Designing an antibody Fv against a DUF427 domain-containing protein

A phenylalanine on one of the target's strands is the landmark of this site, with hydrophobic side chains from two VH loops gathered against it. The target is a DUF427 domain-containing protein from Algihabitans albus, and the binder is an antibody Fv. All structures here are computed, so every effect on binding is a prediction and not a measurement.

Target sequence: MAETKQKPRIDVVDLSETLEVLFNGEIITRSSRAKVLFEGSLPARYYVPASDVRLELLRPTATKTHCPWKGEANYFSIEVGGKVAEDAVWSYRNPIPEMTKIAGLLSFYPERVDKLHLV

Starting Fv: VH: QVQLQQSGPGLVKPSQTLSLTCGISGDSISSRKAQWNWLRQSPSRGLEWLGRTFNIKGWGNDYAVSMKSRITINPDTSRNQFSLQLNSVTPEDTAVYYCARRPLLLWIPDDPGGAVWGRGTLVTVSS VL: QSVLTQPPSASGTPGQRVTISCSGSSSNFGADDVNWYQQVPGKPPKLLIYYAGRRQSGVSDRFSGSKSGTSASLAISGLQSEDEADYYCEADDRDTNSDVFGGGTKLTVL

Numbering runs sequentially along each chain, without an antibody scheme. Binder residues are marked VH or VL, and unmarked residues, such as the landmark Phe38, are the target's. The starting Fv is the first running best.

Trial 1 combines VH K33E and F54I. VH Lys33 has no lasting target contact, while VH Phe54, in CDR-H2, rests against Arg9. The pair is predicted to destabilize the complex greatly, and no reliable pose emerges. Losing an aromatic face beside arginine may matter, but the charge reversal could also contribute.

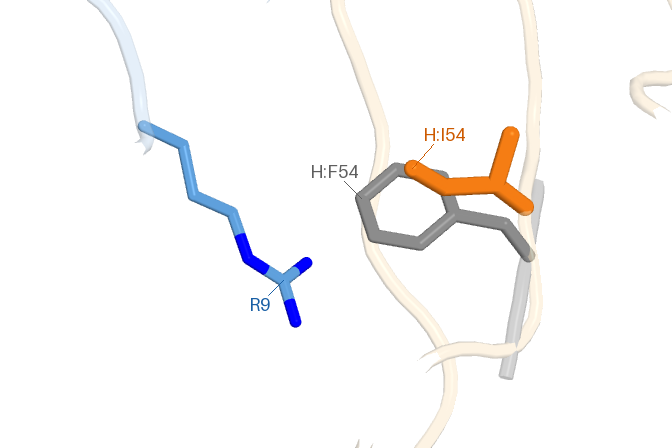
VH F54I beside Arg9, with the old side chain gray, the new one orange and the target blue. Dashes in these pictures mark polar contacts in a single prediction; the text counts only contacts that most of the models share.

Trial 2 pairs VH F54L with VL N97K. VH Phe54 contacts Arg9, and VL Asn97, in CDR-L3, lies against Gln6 and Pro8 and hydrogen-bonds to the Ser41 backbone. The predicted result is a strongly destabilized complex with no dependable pose. Leucine lacks the ring and lysine may fit the asparagine's niche poorly, so either could be responsible.

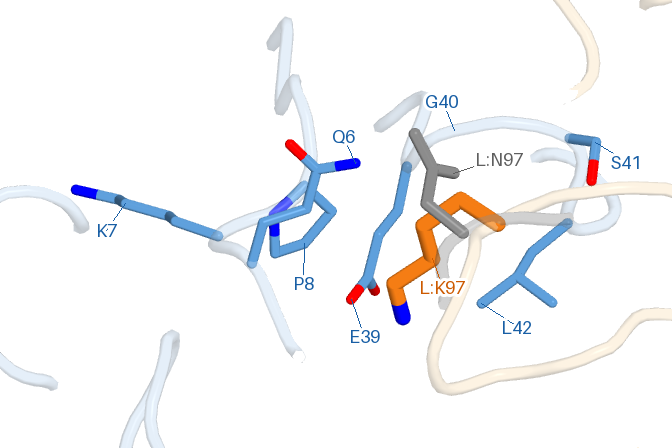
VL N97K near Gln6, Pro8 and Ser41.

Trial 3 tests VH F54P alone, at the same Arg9 contact. It is predicted to destabilize the complex severely, leaving the pose uncertain. All three replacements remove the ring, which suggests that Arg9 favors an aromatic partner, although proline may also distort the loop.

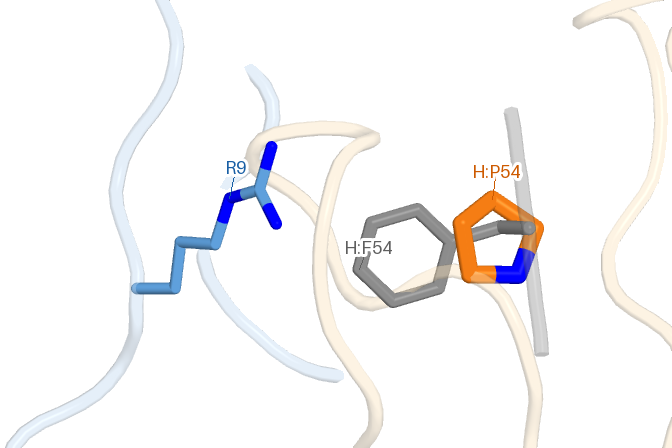
VH F54P beside Arg9, overlaid on the earlier pose.

Trial 4 makes VH I56M, where the CDR-H2 isoleucine leans on Phe38. A large destabilization is predicted, and the Fv cannot be placed with confidence. Methionine is also hydrophobic, so the compact, branched shape of isoleucine probably matters.

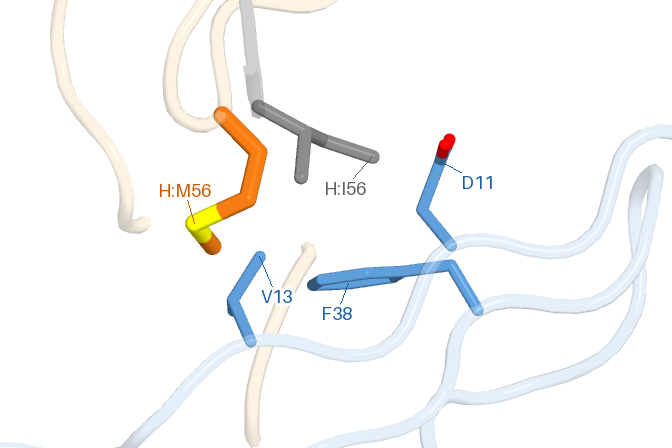
VH I56M near Asp11, Val13 and Phe38.

Trial 5 introduces VH K57W. The lysine lies along Val13 and hydrogen-bonds to the Val12 backbone. The mutation is predicted to destabilize the complex greatly, with no trustworthy pose. A rigid indole probably cannot reach that backbone as a slender lysine does.

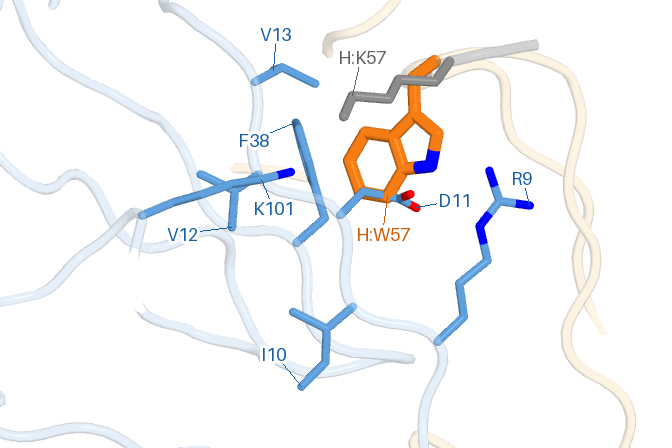
VH K57W near Asp11, Val12 and Val13, overlaid on the earlier pose.

Trial 6 is VH R32A, in CDR-H1. The arginine only grazes Phe38 and the stretch from Val13 to Glu17. Alanine is predicted to destabilize the complex heavily, and the pose is unresolved. Such light contacts hardly explain this, though lost attraction to Asp14 and Glu17 is a possibility.

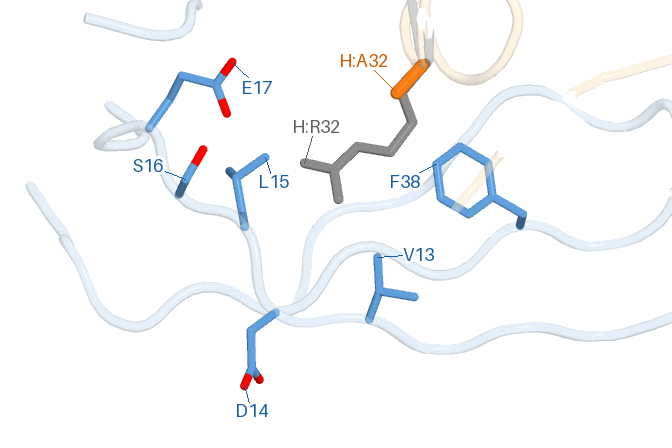
VH R32A near Asp14, Glu17 and Phe38, overlaid on the earlier pose.

Trial 7 makes VH L104N, replacing a CDR-H3 leucine that sits against Phe38. It is predicted to stabilize the complex and becomes the running best. The asparagine keeps the Phe38 contact and adds a main-chain hydrogen bond with Ala44. VH Gln35 takes over the bond to the Gly40 backbone from VH Arg52, which now also contacts Ser41, while VH Leu105 loses its bond to Tyr46. Asparagine may favor a loop shape that pairs better with the target's backbone.

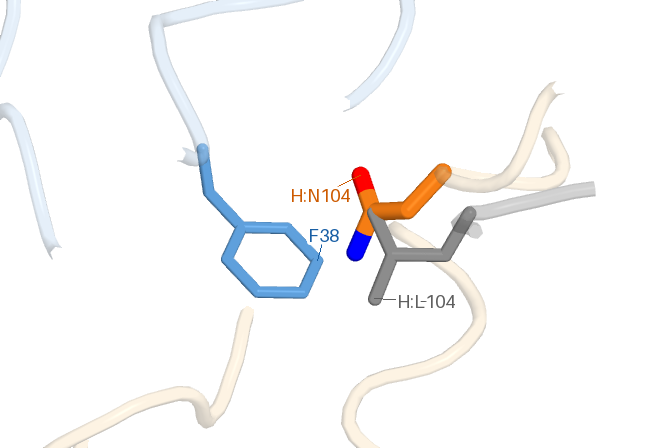
VH L104N beside Phe38.

Trial 8 tries VH D110V, at a CDR-H3 aspartate with no persistent target contact. The complex is predicted to be strongly destabilized, and no credible pose is found. The contacts offer no explanation, but the aspartate may support the loop's shape.

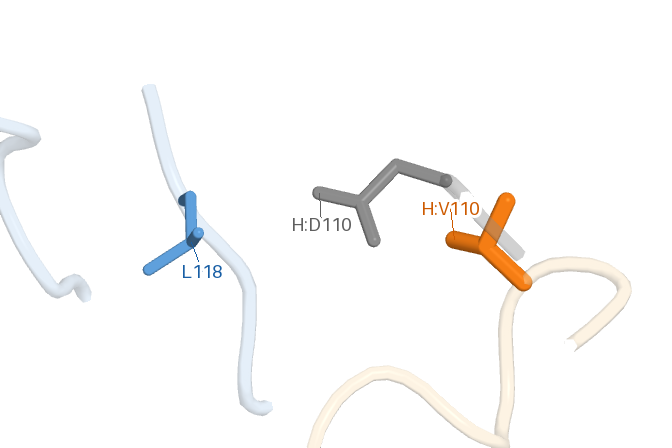
VH D110V with Leu118, overlaid on the earlier pose.

Trial 9 combines VH L106T, VH P112Y and VL G53N. Of the old residues, only VH Leu106 holds a steady contact, with Pro43. Together they are predicted to destabilize the complex. Neither new VH residue engages the target, VL Asn53 just brushes Glu111, and VL Tyr51 loses its Arg45 contact and its hydrogen bond to Glu111. These losses may account for the result, but they cannot be assigned to one mutation.

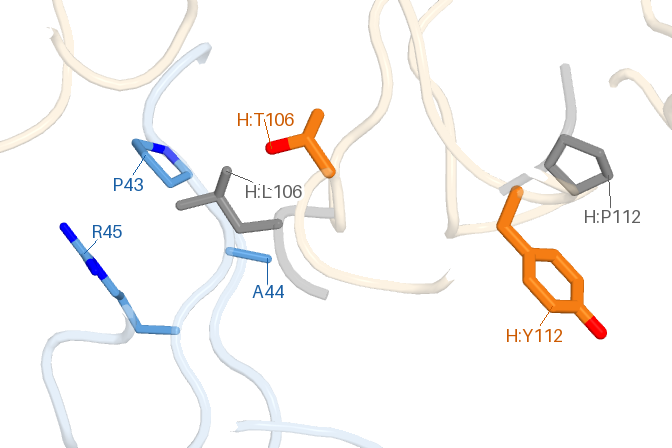
VH L106T and P112Y with Pro43, Ala44 and Arg45.

Trial 10 makes VL D95Q. This CDR-L3 aspartate touches Lys5 and forms a main-chain hydrogen bond with Gln6. Predicted stability is essentially unchanged, so the running best stays. Glutamine keeps the hydrogen bond but drops the Lys5 contact, and VL Tyr51 lets go of Glu111. The backbone seems to do the useful work at this position.

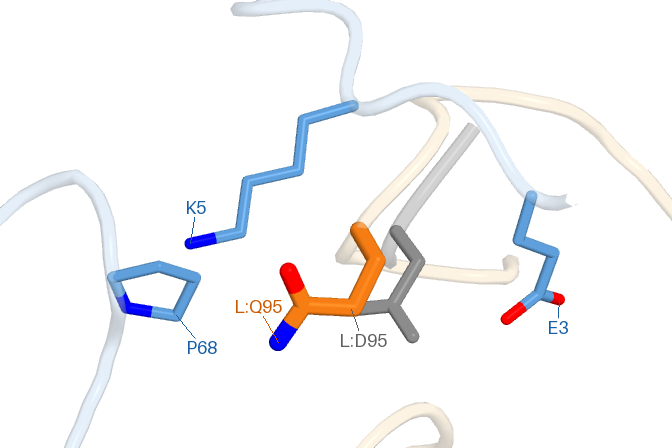
VL D95Q near Glu3, Lys5 and Pro68.

Trial 11 joins VH I56R to VL D95Y. VH Ile56 now sits against both Asp11 and Phe38, and VL Asp95 meets Lys5 and Gln6. The combination is predicted to destabilize the complex sharply, with no reliable pose. The methionine result makes the loss of isoleucine a likely cause, though the bulky tyrosine may add to it.

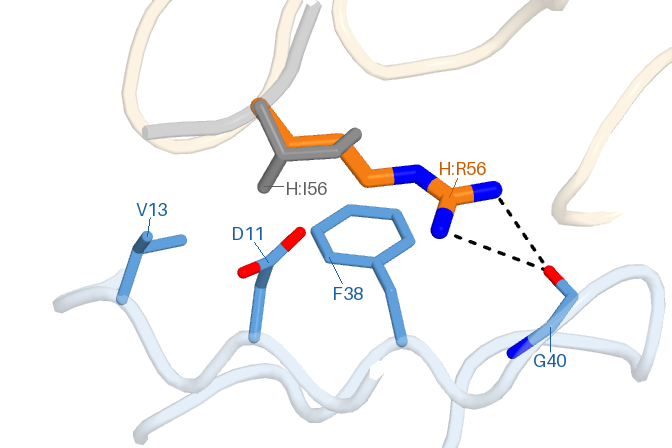
VH I56R near Asp11, Val13 and Phe38.

Trial 12 makes VH R102Y and W107T, both in CDR-H3. The arginine contacts Ser41, and the tryptophan lies against Ala44 and Tyr46. This pair is predicted to stabilize the complex and is carried forward. VH Tyr102 makes no steady contact, but VH Thr107 settles against Leu116 and His117. VH Ile108 gains a Pro110 contact and a main-chain bond with Leu116, and VH Pro109 meets Lys115, while VL Tyr51 gives up Arg45 and Glu111. The smaller threonine may let the loop line up with the target's C-terminal strand, although neither mutation is tested alone.

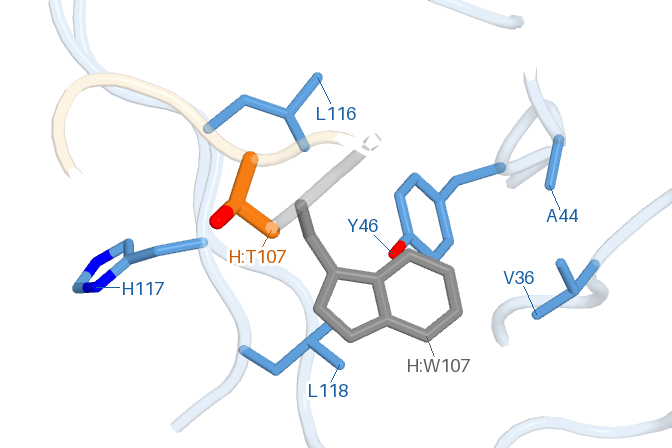
VH W107T near Ala44, Tyr46, Leu116 and His117.

Trial 13 combines VL A31Y, R94W and D99T. The alanine skims Pro43 and Arg45, the arginine touches Leu42 and bonds through its backbone to Trp69, and the aspartate hydrogen-bonds to Ser41. Destabilization is predicted for the set. Both new rings contact Leu42, but the Trp69 and Ser41 bonds disappear. The added hydrophobic contact apparently does not repay the polar losses.

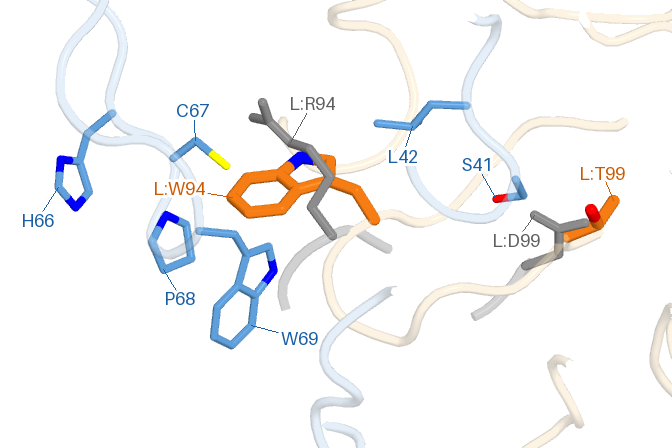
VL R94W and D99T near Ser41, Leu42 and Trp69.

Trial 14 pairs VL N97D with S98G. The asparagine rests on Gln6 and Pro8, and the serine lightly touches Gln6. They are predicted to destabilize the complex greatly. The aspartate only brushes Pro8 and Arg9, the glycine makes no lasting contact, and VH Lys57, Gly58 and Trp59 all lose backbone bonds to Arg9. A new charge or a looser CDR-L3 may unseat the target's N-terminal segment from both chains.

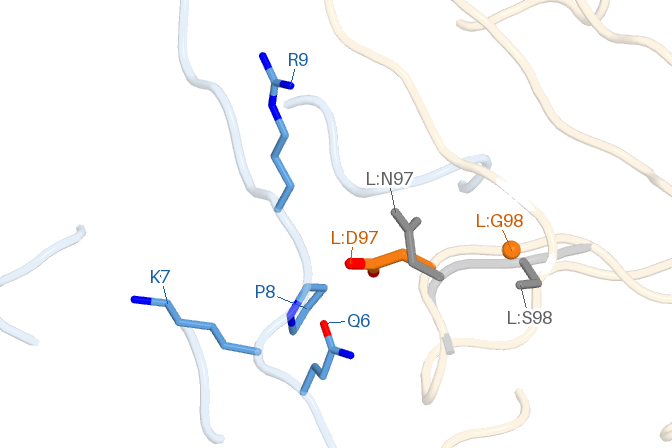
VL N97D and S98G along Gln6 to Arg9, with the old binder overlaid on the new pose.

Trial 15 revisits VH L106T and P112Y, now with VL D95S. In the running best, VH Leu106 only skims Tyr46, Pro110 and Leu116, VH Pro112 has no steady contact, and VL Asp95 meets Lys5 and Gln6. The three are predicted to stabilize the complex, giving a new running best. The new VH residues touch the target lightly, and the serine keeps the Gln6 bond without the Lys5 contact. VL Arg54 gains a salt bridge with Glu111, while VL Arg94 loses its Trp69 bond. The contrast with trial 9 could reflect either the different VL mutation or the rearranged CDR-H3.

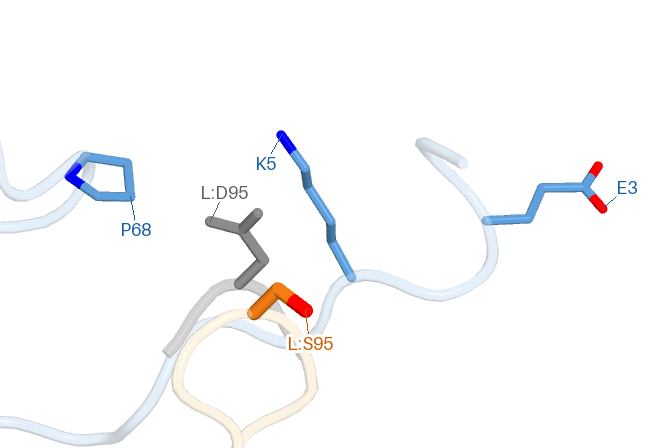
VL D95S near Glu3, Lys5 and Pro68.

Trial 16 makes VH I108L. The isoleucine fits against Pro110 and Lys115 and pairs its backbone with Leu116. Leucine is predicted to destabilize the complex. The backbone bond survives but both packing contacts go, suggesting that the fit depends on where the side chain branches.

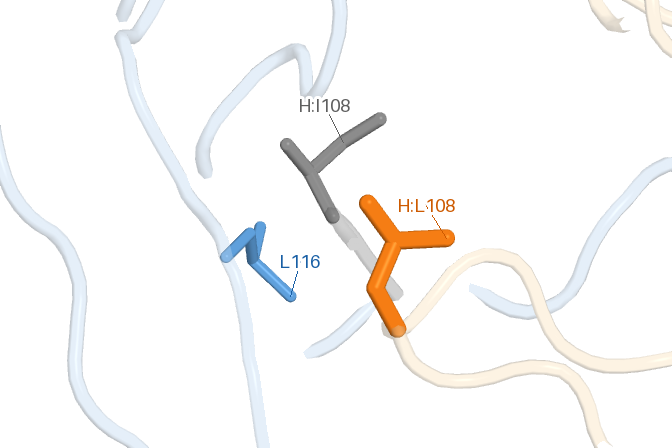
VH I108L beside Leu116, with the old binder overlaid on the new pose.

Trial 17 combines VH R52G and Y112E. The CDR-H2 arginine covers Gly40 and Ser41, while the tyrosine grazes Leu118. The prediction is a greatly destabilized complex. Neither replacement holds a target contact, and the bonds from VH Gly58 to Arg9 and from VL Asp99 to Ser41 are lost, though VL Asp32 gains a salt bridge with Arg112. A gap left by the arginine is a plausible cause, but the glutamate may contribute.

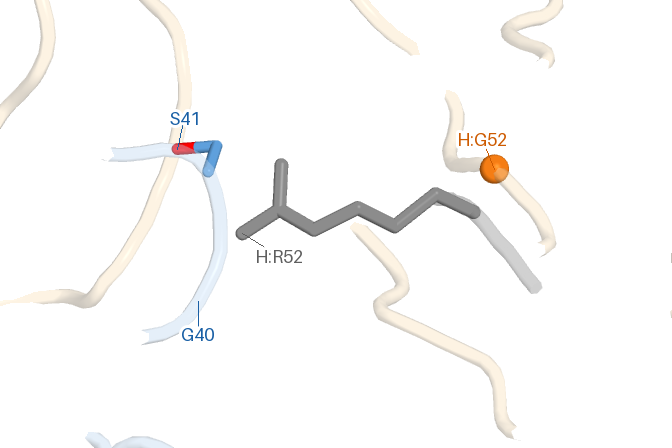
VH R52G beside Gly40 and Ser41.

The best design overall comes from trial 15 and carries VH R102Y, L104N, L106T, W107T and P112Y, with VL D95S. Its interface is modeled with confidence, and its complex is predicted to be much more stable than the starting one.

Best design: VH: QVQLQQSGPGLVKPSQTLSLTCGISGDSISSRKAQWNWLRQSPSRGLEWLGRTFNIKGWGNDYAVSMKSRITINPDTSRNQFSLQLNSVTPEDTAVYYCARYPNLTTIPDDYGGAVWGRGTLVTVSS VL: QSVLTQPPSASGTPGQRVTISCSGSSSNFGADDVNWYQQVPGKPPKLLIYYAGRRQSGVSDRFSGSKSGTSASLAISGLQSEDEADYYCEADDRSTNSDVFGGGTKLTVL

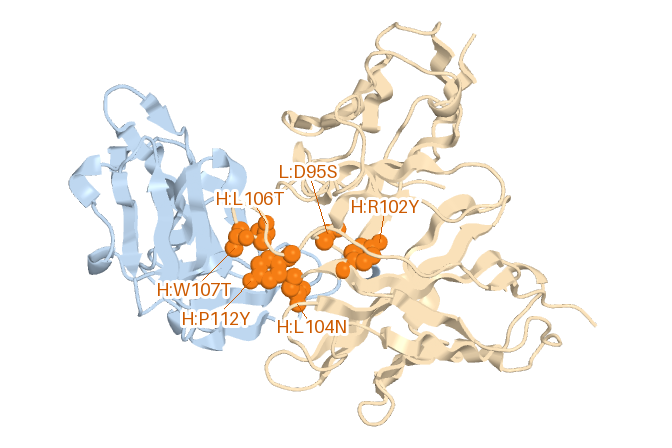
The final complex, with the target pale blue, the binder pale orange and side chains that differ from the start shown as orange spheres.

The predictions favor a binder that surrounds Phe38 and pairs with exposed target backbone at Gln6, Arg9, Ala44 and Leu116. In CDR-H2, they favor an aromatic ring at VH 54 for Arg9, isoleucine at VH 56 for Phe38, lysine at VH 57 for the Val12 backbone and probably arginine at VH 52 over Gly40 and Ser41. In CDR-H3, they favor asparagine at VH 104, isoleucine at VH 108 and, as part of a pair with VH Tyr102, a small threonine at VH 107. VL appears best served by asparagine at 97 and a hydrogen-bond partner for Ser41 at 99, while position 95 can do without its charge.

The predictions argue against reshaping the CDR-H2 side chains or the isoleucine at VH 108, even conservatively, and against trading polar CDR-L3 contacts for bulk. They also favor keeping VH Arg32 and Asp110, which matter more than their sparse contacts suggest.